# Designing a minibinder against a Parasutterella response regulator

The target is a response regulator transcription factor from Parasutterella, possibly a single domain of it.

Target sequence: MEALVRIVDDEETVRNSEIFIFKLAGIPAAAYSSAEEFLAKDDLTVPGCIILDLRMLEMSGLQLQRCLLEKGSDLPIIFLTGHGTVDAAVMALKNGAVDFLQKPAKPEKLLEVVKVHLQQNKELRLSKALIQEKINKLNGDRAACR

Starting minibinder: SRELFYLAYHFFKYYGDYLSEEQAEAIKELAKEPEVEGLSAKELVRYIRRYLRRKFGFDPPLFLPDQ

Here is the predicted structure of the unmutated complex.
């Protein structure tokens, strides 16, 4: 399954610029203008990662991070913000973010970070799927013995 | 495609900090050229950079991974 980069940022220029970067690299990406739009429209079952703006109206990036943890999402979160403070970065990383970058992130740096975490999520999802298949096979074998 | 060009325009505007308003407007007008429709993302970057250099003598300092 092809991995998907999700971009959640309320600035159109940022969203379109980042989408273009991923098109240059041949990486599928989808953009959302708010946390609410992301939650309503995205399919979290597609492996990948999330590039997340820290400060957004209504639901902030930290609030979205918490929401995704409560939903049991394993998608790695990379924060990208123009309003980064040391305190915000520490809180984001303590809550499980895999990285914290300042805007504008150089395209090569953004791609480097994203590629690592796309690969890691793909491997995690494959491992989970193999474990589930073994569980299903064991249950099926017991049924067949009856 | 025009959608891909629109993304490229925002990329240049966001990462090309030295673009004047005249240069930005000229790039927007470039989207009307028929040869733009068939270009890939990499080809669009080369096309726009070549255009800026030819028309304005300007090559924006973009840091791309595989250029």
């Amino acid at each position: 399954m092809e991995a998907l980069v999700r971009i959640v940022d309320d600035e159109e220029t940022v969203r379109n610029s980042e989408i273009f970067i991923f098109k240059l690299a041949g990486i599928p990406a989808a953009a959302y203008s708010s946390a609410e739009e992301f939650l309503a429209k995205d399919d979290l079952t597609v492996p990948g990662c999330i590039i997340l703006d820290l400060r957004m109206l209504e639901m902030s990036g930290l609030q979205l991070q918490r929401c995704l943890l409560e939903k049991g999402s394993d998608l790695p979160i990379i924060f990208l913000t123009g309003h980064g403070t040391v305190d915000a970065a520490v809180m984001a990383l303590k809550n499980g973010a895999v990285d914290f970058l300042q805007k504008p992130a150089k395209p090569e740096k953004l791609l480097e970070v994203v590629k690592v975490h796309l690969q890691q999520n793909k491997e995690l999802r494959l491992s989970k799927a193999l474990i589930q298949e073994k569980i299903n096979k064991l249950n099926g074998d017991r049924a067949a013995c009856r | 495609s025009r959608e891909l060009f629109y993304l490229a325009y925002h990329f240049f505007k966001y990462y090309g900090d030295y673009l004047s308003e005249e240069q930005a407007e000229a790039i927007k007008e470039l989207a009307k050229e028929p040869e733009v429709e068939g270009l890939s993302a990499k080809e669009l970057v080369r096309y726009i950079r070549r255009y800026l250099r030819r028309k304005f003598g300007f090559d924006p300092p973009l840091f791309l991974p595989d250029q």

All structures and outcomes here are computed rather than measured, so every verdict on binding is a prediction drawn from a modeled interface.

## The binder's first helix and its neighbors

What happens when the binder takes Y15R in helix 1 and A41I in helix 3? The pair is predicted to be strongly deleterious. In the starting design, our baseline, Y15 lies against the target's S17, I21, P104 and P107 and hydrogen-bonds to the backbone of A105. The binder's A41 sits against the target's F20, K23 and L24. The variant has no reliable binding pose. Arginine may suit the largely nonpolar site poorly, or isoleucine may crowd a space that fits alanine.

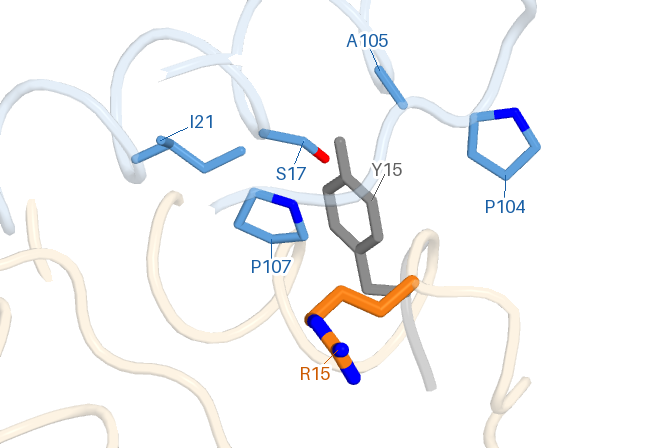
Y15R is overlaid on the baseline pose near the target's S17, I21, P104, A105 and P107, with the old side chain gray, the new one orange and target residues blue. The close-ups each come from a single predicted structure, whose polar contacts are dashed; a bond that most other predictions lack is treated as absent in the text.

How does the binder fare with A8F+H10T+Y15S+P65W? These mutations are predicted to destabilize the complex severely, and no convincing pose emerges. In the baseline, A8 touches the target's F20, H10 hydrogen-bonds to its T13, N16 and S17, and the loop residue P65 rests on its L111. Two small side chains become bulky, while threonine and serine probably fall short of the partners that H10 and Y15 reach. Any of the four could be responsible.

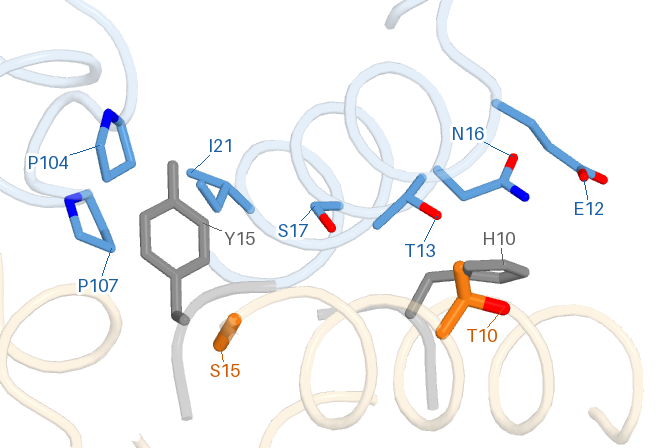
Y15S and H10T are overlaid on the baseline pose beside the target's E12, T13, N16, S17, I21, P104 and P107.

What about two adjacent changes in helix 1, L7M+A8E? This round is predicted to be highly deleterious. The binder's L7 spans the target's N16, I19, F20 and K23, with A8 next to it on F20. The model cannot place the variant with confidence. Methionine is a fairly mild substitute for leucine, so a charged glutamate pressed against the F20 ring is the likelier problem, though neither mutation is tested alone.

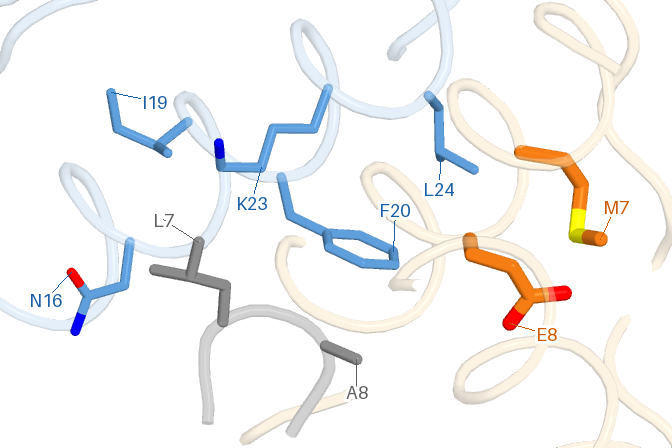
L7M and A8E are overlaid on the baseline pose with the target's N16, I19, F20, K23 and L24.

Can the aromatic residues of helix 1 be exchanged through F11L+Y14W? The exchange is predicted to destabilize the complex greatly. The binder's F11 covers the target's F20, I21 and P107, while Y14 covers its T13, V14, S17 and P104. Both replacements are hydrophobic, yet no dependable pose remains. Shape may matter as much as greasiness here, since leucine lacks a flat ring and tryptophan needs more room than tyrosine.

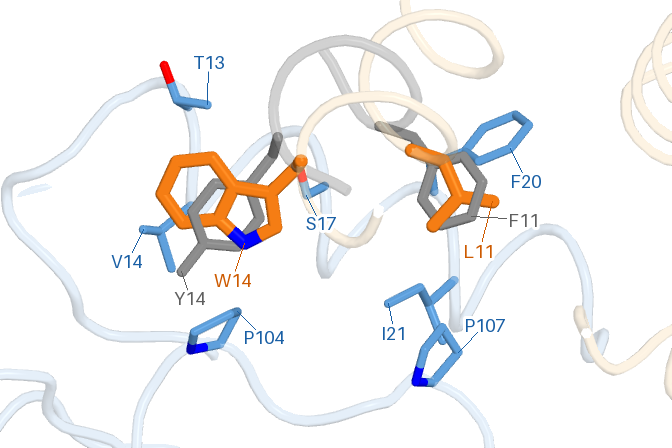
Y14W and F11L are shown with the target's T13, V14, S17, F20, I21, P104 and P107.

## Helix 3 and the C-terminal loop

What does one added carbon do in the helix 3 mutation V45I? It is predicted to be deleterious. Isoleucine touches the target's F20 and L24 just as valine does, and the binder's F63 even settles onto the target's P107. The contacts therefore do not explain the loss. Perhaps a larger side chain that still branches next to the backbone fits this space awkwardly.

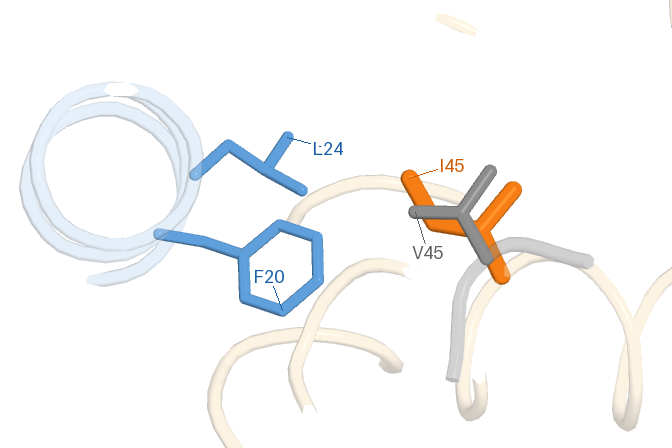
V45I is shown beside the target's F20 and L24.

And if K42A in helix 3 is combined with L64D in the loop? The combination is predicted to be neutral. Shortening the binder's K42 removes most of its contact with the target's L24. The binder's L64 only grazes that residue, and aspartate makes no lasting target contact. Meanwhile, the neighboring F63 comes to rest on the target's L24, P107 and E108. Gains and losses may cancel, and the starting design stays the baseline.

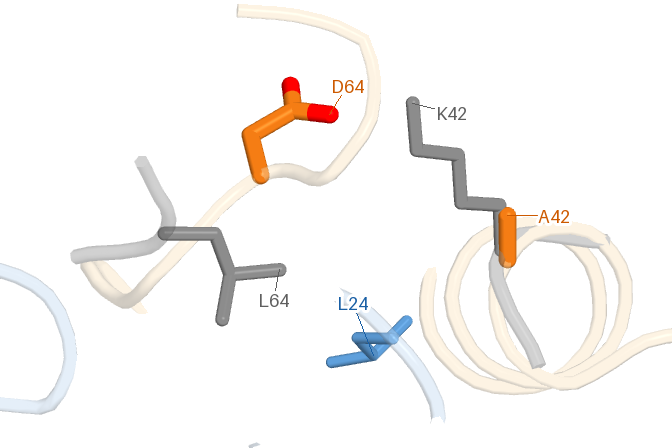
K42A and L64D are shown near the target's L24.

## Around the target's F20

How is A8S+Y14L in helix 1 received? The prediction is a sharp destabilization of the complex, with no trustworthy pose. Serine would put a hydroxyl where the binder's A8 meets the target's nonpolar F20. Leucine would give up the broad ring that Y14 lays across the target's T13, V14, S17 and P104. Either change could weaken the fit.

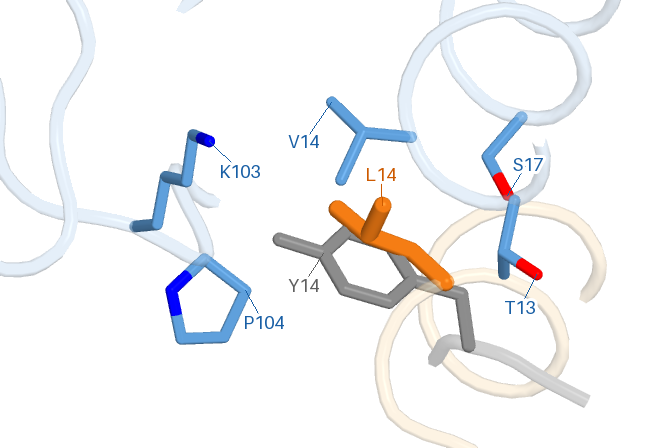
Y14L is overlaid on the baseline pose among the target's T13, V14, S17, K103 and P104.

What comes of L7Q+V45L+R49K+F63Y, spread over helix 1, helix 3 and the loop? Together they are predicted to be beneficial, and all four enter the baseline. The binder's Q7 keeps leucine's contacts with the target's N16, I19 and F20, and its amide adds a hydrogen bond to K23. L45 still meets the target's F20 and L24, while position 49 stays clear of the target as either arginine or lysine.

In the binder's loop, F63 only brushes the target's P107 and E108, whereas Y63 sits against both and reaches L111. The binder's Y6 also gains packing against the target's E12 and N16. The new hydrogen bond and fuller loop contact are plausible reasons for the gain, but no single mutation can claim it.

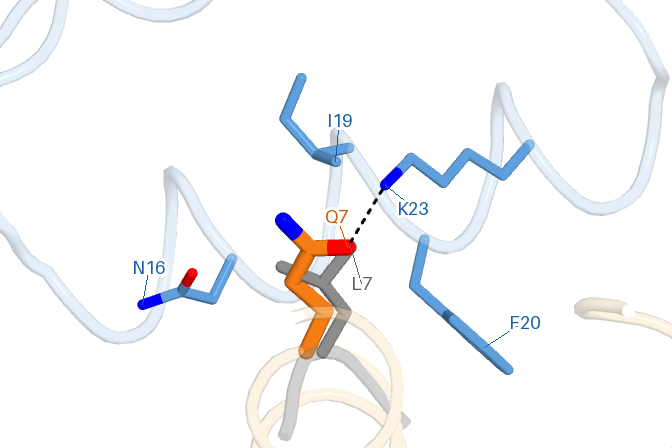
L7Q is shown with the target's N16, I19, F20 and K23.

Where does F11E+P65V, in helix 1 and the loop, take this baseline? It is predicted to be strongly deleterious. At this stage the binder's F11 lies on the target's F20 and I21, and P65 on its L24. The variant finds no settled pose. Burying a carboxylate among nonpolar side chains is usually costly, and losing proline may also loosen the loop.

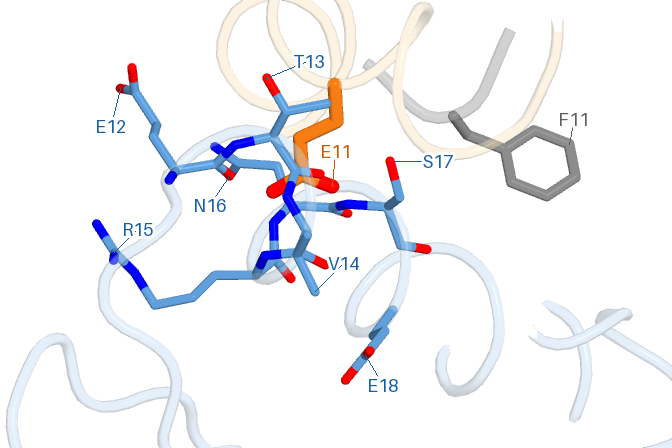
F11E is overlaid on the baseline pose, with the target's E12 through E18 drawn.

What is the effect of L4I+Y6F near the start of helix 1? A large destabilization of the complex is predicted, and the binding pose becomes uncertain. The binder's L4 touches the target's F20, while Y6 leans on its E12 and N16 and hydrogen-bonds to E12. Phenylalanine lacks the hydroxyl for such a bond, and isoleucine branches differently and favors helices less than leucine. Chemically modest changes can evidently add up to a large predicted cost.

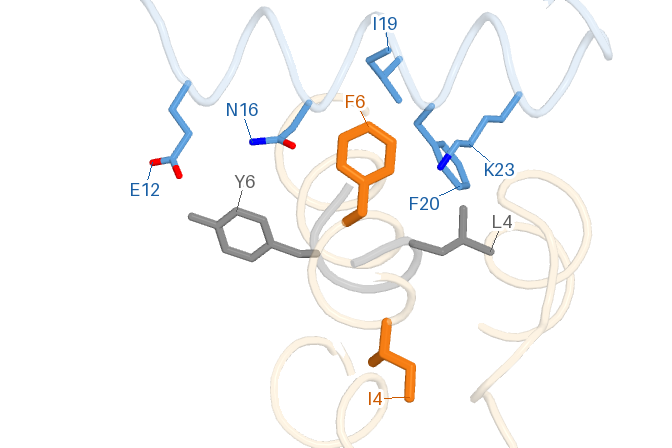
Y6F and L4I are overlaid on the baseline pose near the target's E12, N16, I19, F20 and K23.

How do helices 1 and 3 respond to Q7Y+A8Y+A41P+L45N? This set is predicted to be severely deleterious. All four binder positions touch the target's F20 in the baseline, and the variant cannot be docked reliably. Two tyrosines may overfill the space, with one also displacing the glutamine that bonds to the target's K23. Proline could distort the local backbone, and asparagine brings a polar group to the target's F20 and L24.

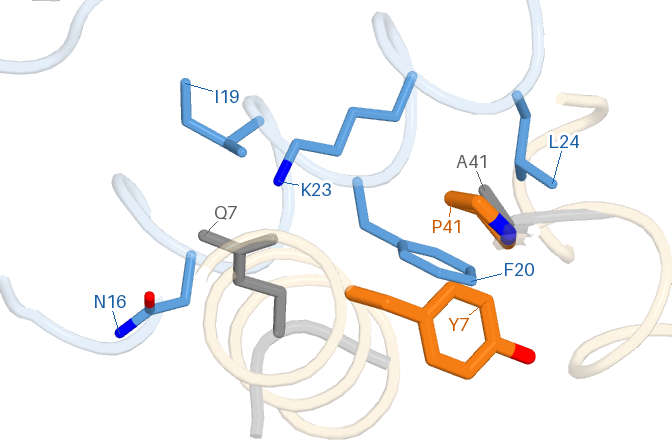
Q7Y and A41P are overlaid on the baseline pose with the target's N16, I19, F20, K23 and L24.

## Around the target's I21 and L24

What follows from F11Y in helix 1 together with K42P in helix 3? The two are predicted to stabilize the complex, and both are carried forward. The binder's Y11 retains the contacts with the target's F20 and I21, extends to L24 and gains a backbone hydrogen bond with S17. P42 touches the target's L24 as lysine does, and the binder's Y63 now reaches it too.

Tyrosine preserves the ring while adding a polar tip, and proline is often comfortable near the start of a helix. Either or both could account for the improvement.

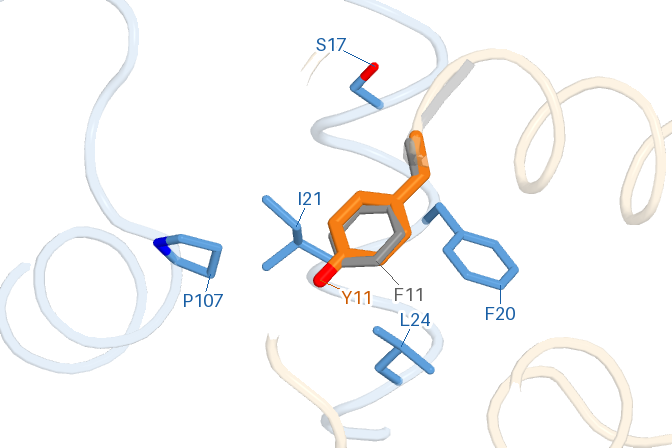
F11Y is shown among the target's S17, F20, I21, L24 and P107.

What if the same helix 1 position and the loop take Y11N+P65I? The result is predicted to be very deleterious, with no credible pose. Asparagine can form hydrogen bonds, but it is probably too small and polar to replace Y11 across the target's F20, I21 and L24. The binder also loses the proline that rests on the target's L24. Every variant so far that removes the ring at position 11 has a much weaker predicted interface, though each carries a second mutation.

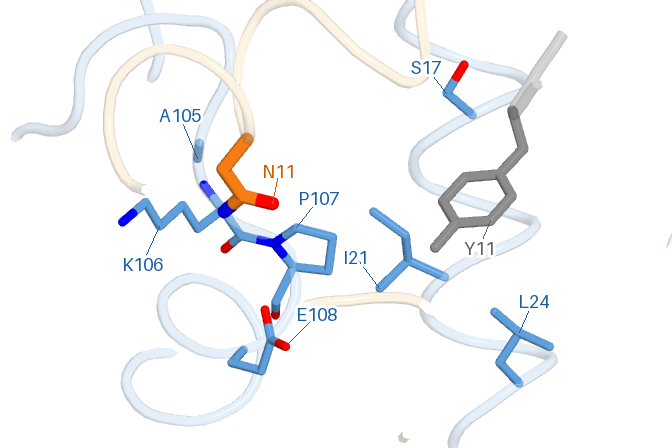
Y11N is overlaid on the baseline pose near the target's S17, I21, L24 and A105 through E108.

What does the loop mutation L64D do by itself? It is predicted to be beneficial, and it joins the baseline. Leucine makes only glancing contact with the target's L24, and aspartate makes no steady contact at all. Elsewhere, the binder's Y15 regains its packing on the target's P104. The benefit is presumably indirect, perhaps because a charged residue suits an exposed loop position. Its earlier neutral result came with K42A and a different baseline, so context may matter.

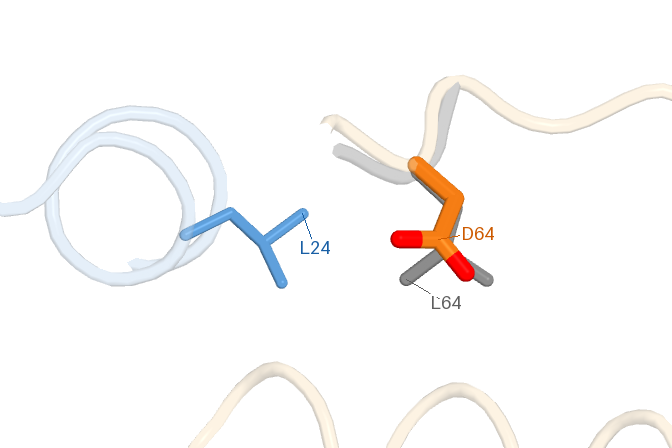
L64D is shown near the target's L24.

## Facing the target's P104 to P107 stretch

What happens when two helix 1 hydroxyls are removed by Y14F+Y15F? The pair is predicted to destabilize the complex. The binder's F14 keeps the target's T13, S17 and P104 but loses V14. F15 keeps the target's S17, I21 and P107, but loses P104 and the hydrogen bond to the A105 backbone. The binder's H10 trades its hydrogen bond to the target's T13 for one to N16, and A41 slips off the target's L24. The rings appear sufficient to hold a pose, while one or both hydroxyls refine it.

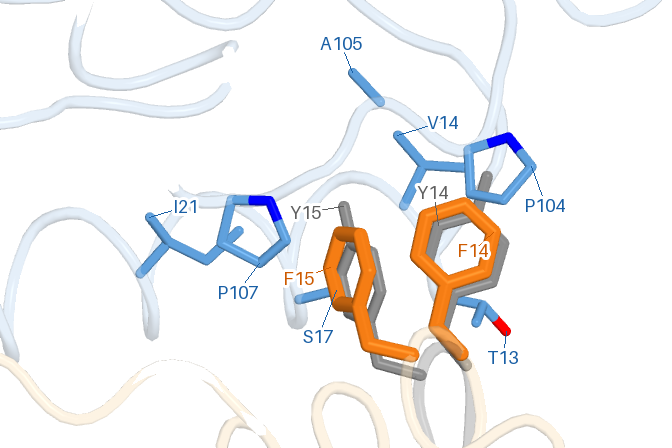
Y15F and Y14F are shown with the target's T13, V14, S17, I21, P104, A105 and P107.

How does Y6N+Y15Q+A26G+P42A, spread across three helices, compare with the baseline? It is predicted to be deleterious. The binder's N6 loses the hydrogen bond to the target's E12 and scarcely reaches E12 or N16. Q15 keeps the A105 backbone bond and the P107 contact, but gives up the target's S17, I21 and P104. A42 only skims the target's L24, and position 26 in helix 2 stays away from the target.

The binder's H10 and Y11 also lose their backbone hydrogen bonds with the target's S17, and A41 leaves L24. Keeping the bond at position 15 does not appear to offset so many losses.

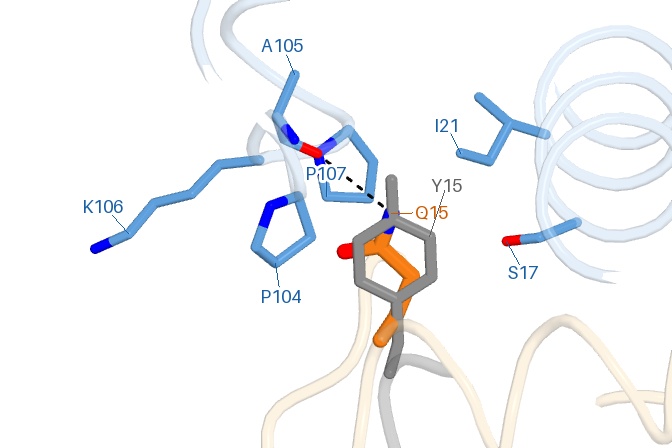
Y15Q is shown with the target's S17, I21, P104, A105, K106 and P107.

## What the target asks of a binder

The best design carries L7Q+F11Y+K42P+V45L+R49K+F63Y+L64D. It has a confidently modeled interface and is predicted to bind far better than the starting design.

Final minibinder: SRELFYQAYHYFKYYGDYLSEEQAEAIKELAKEPEVEGLSAPELLRYIKRYLRRKFGFDPPLYDPDQ

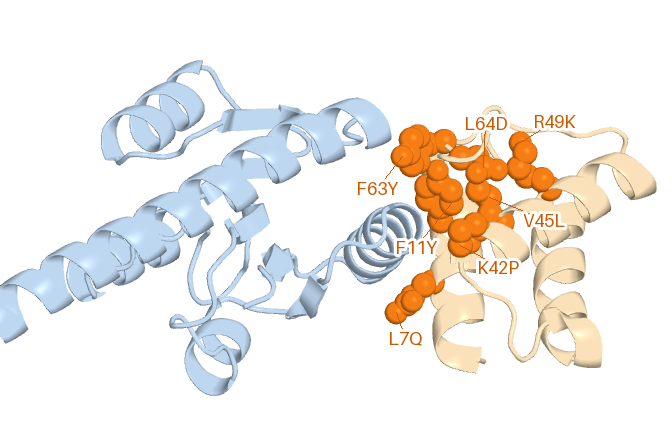
The final complex is shown with the target pale blue, the binder pale orange and side chains that differ from the start as orange spheres.

The predictions favor a binder that surrounds the target's F20, I21 and L24 with well-fitted side chains. These are L4, a small A8 and an aromatic Y11 from helix 1, along with A41, P42 and L45 from helix 3. In the loop, Y63 bridges the target's L24, P107, E108 and L111, P65 rests on L24, and position 64 does well as an aspartate that leaves the target untouched.

Around that core, the models favor residues that both pack and hydrogen-bond: Y6 with the target's E12, Q7 with K23, H10 with T13 and S17, and Y15 with the A105 backbone. The binder's Y14 adds a broad ring over the target's T13, V14, S17 and P104.

The predictions argue against charges aimed at the nonpolar patch, bulk at binder positions 8 and 41, isoleucine at 45, and loss of the rings at 11, 14 and 15 or the tyrosine hydroxyls at 6, 14 and 15. Most of these preferences come from combined mutations, so the overall pattern is better supported than the rule for any one position.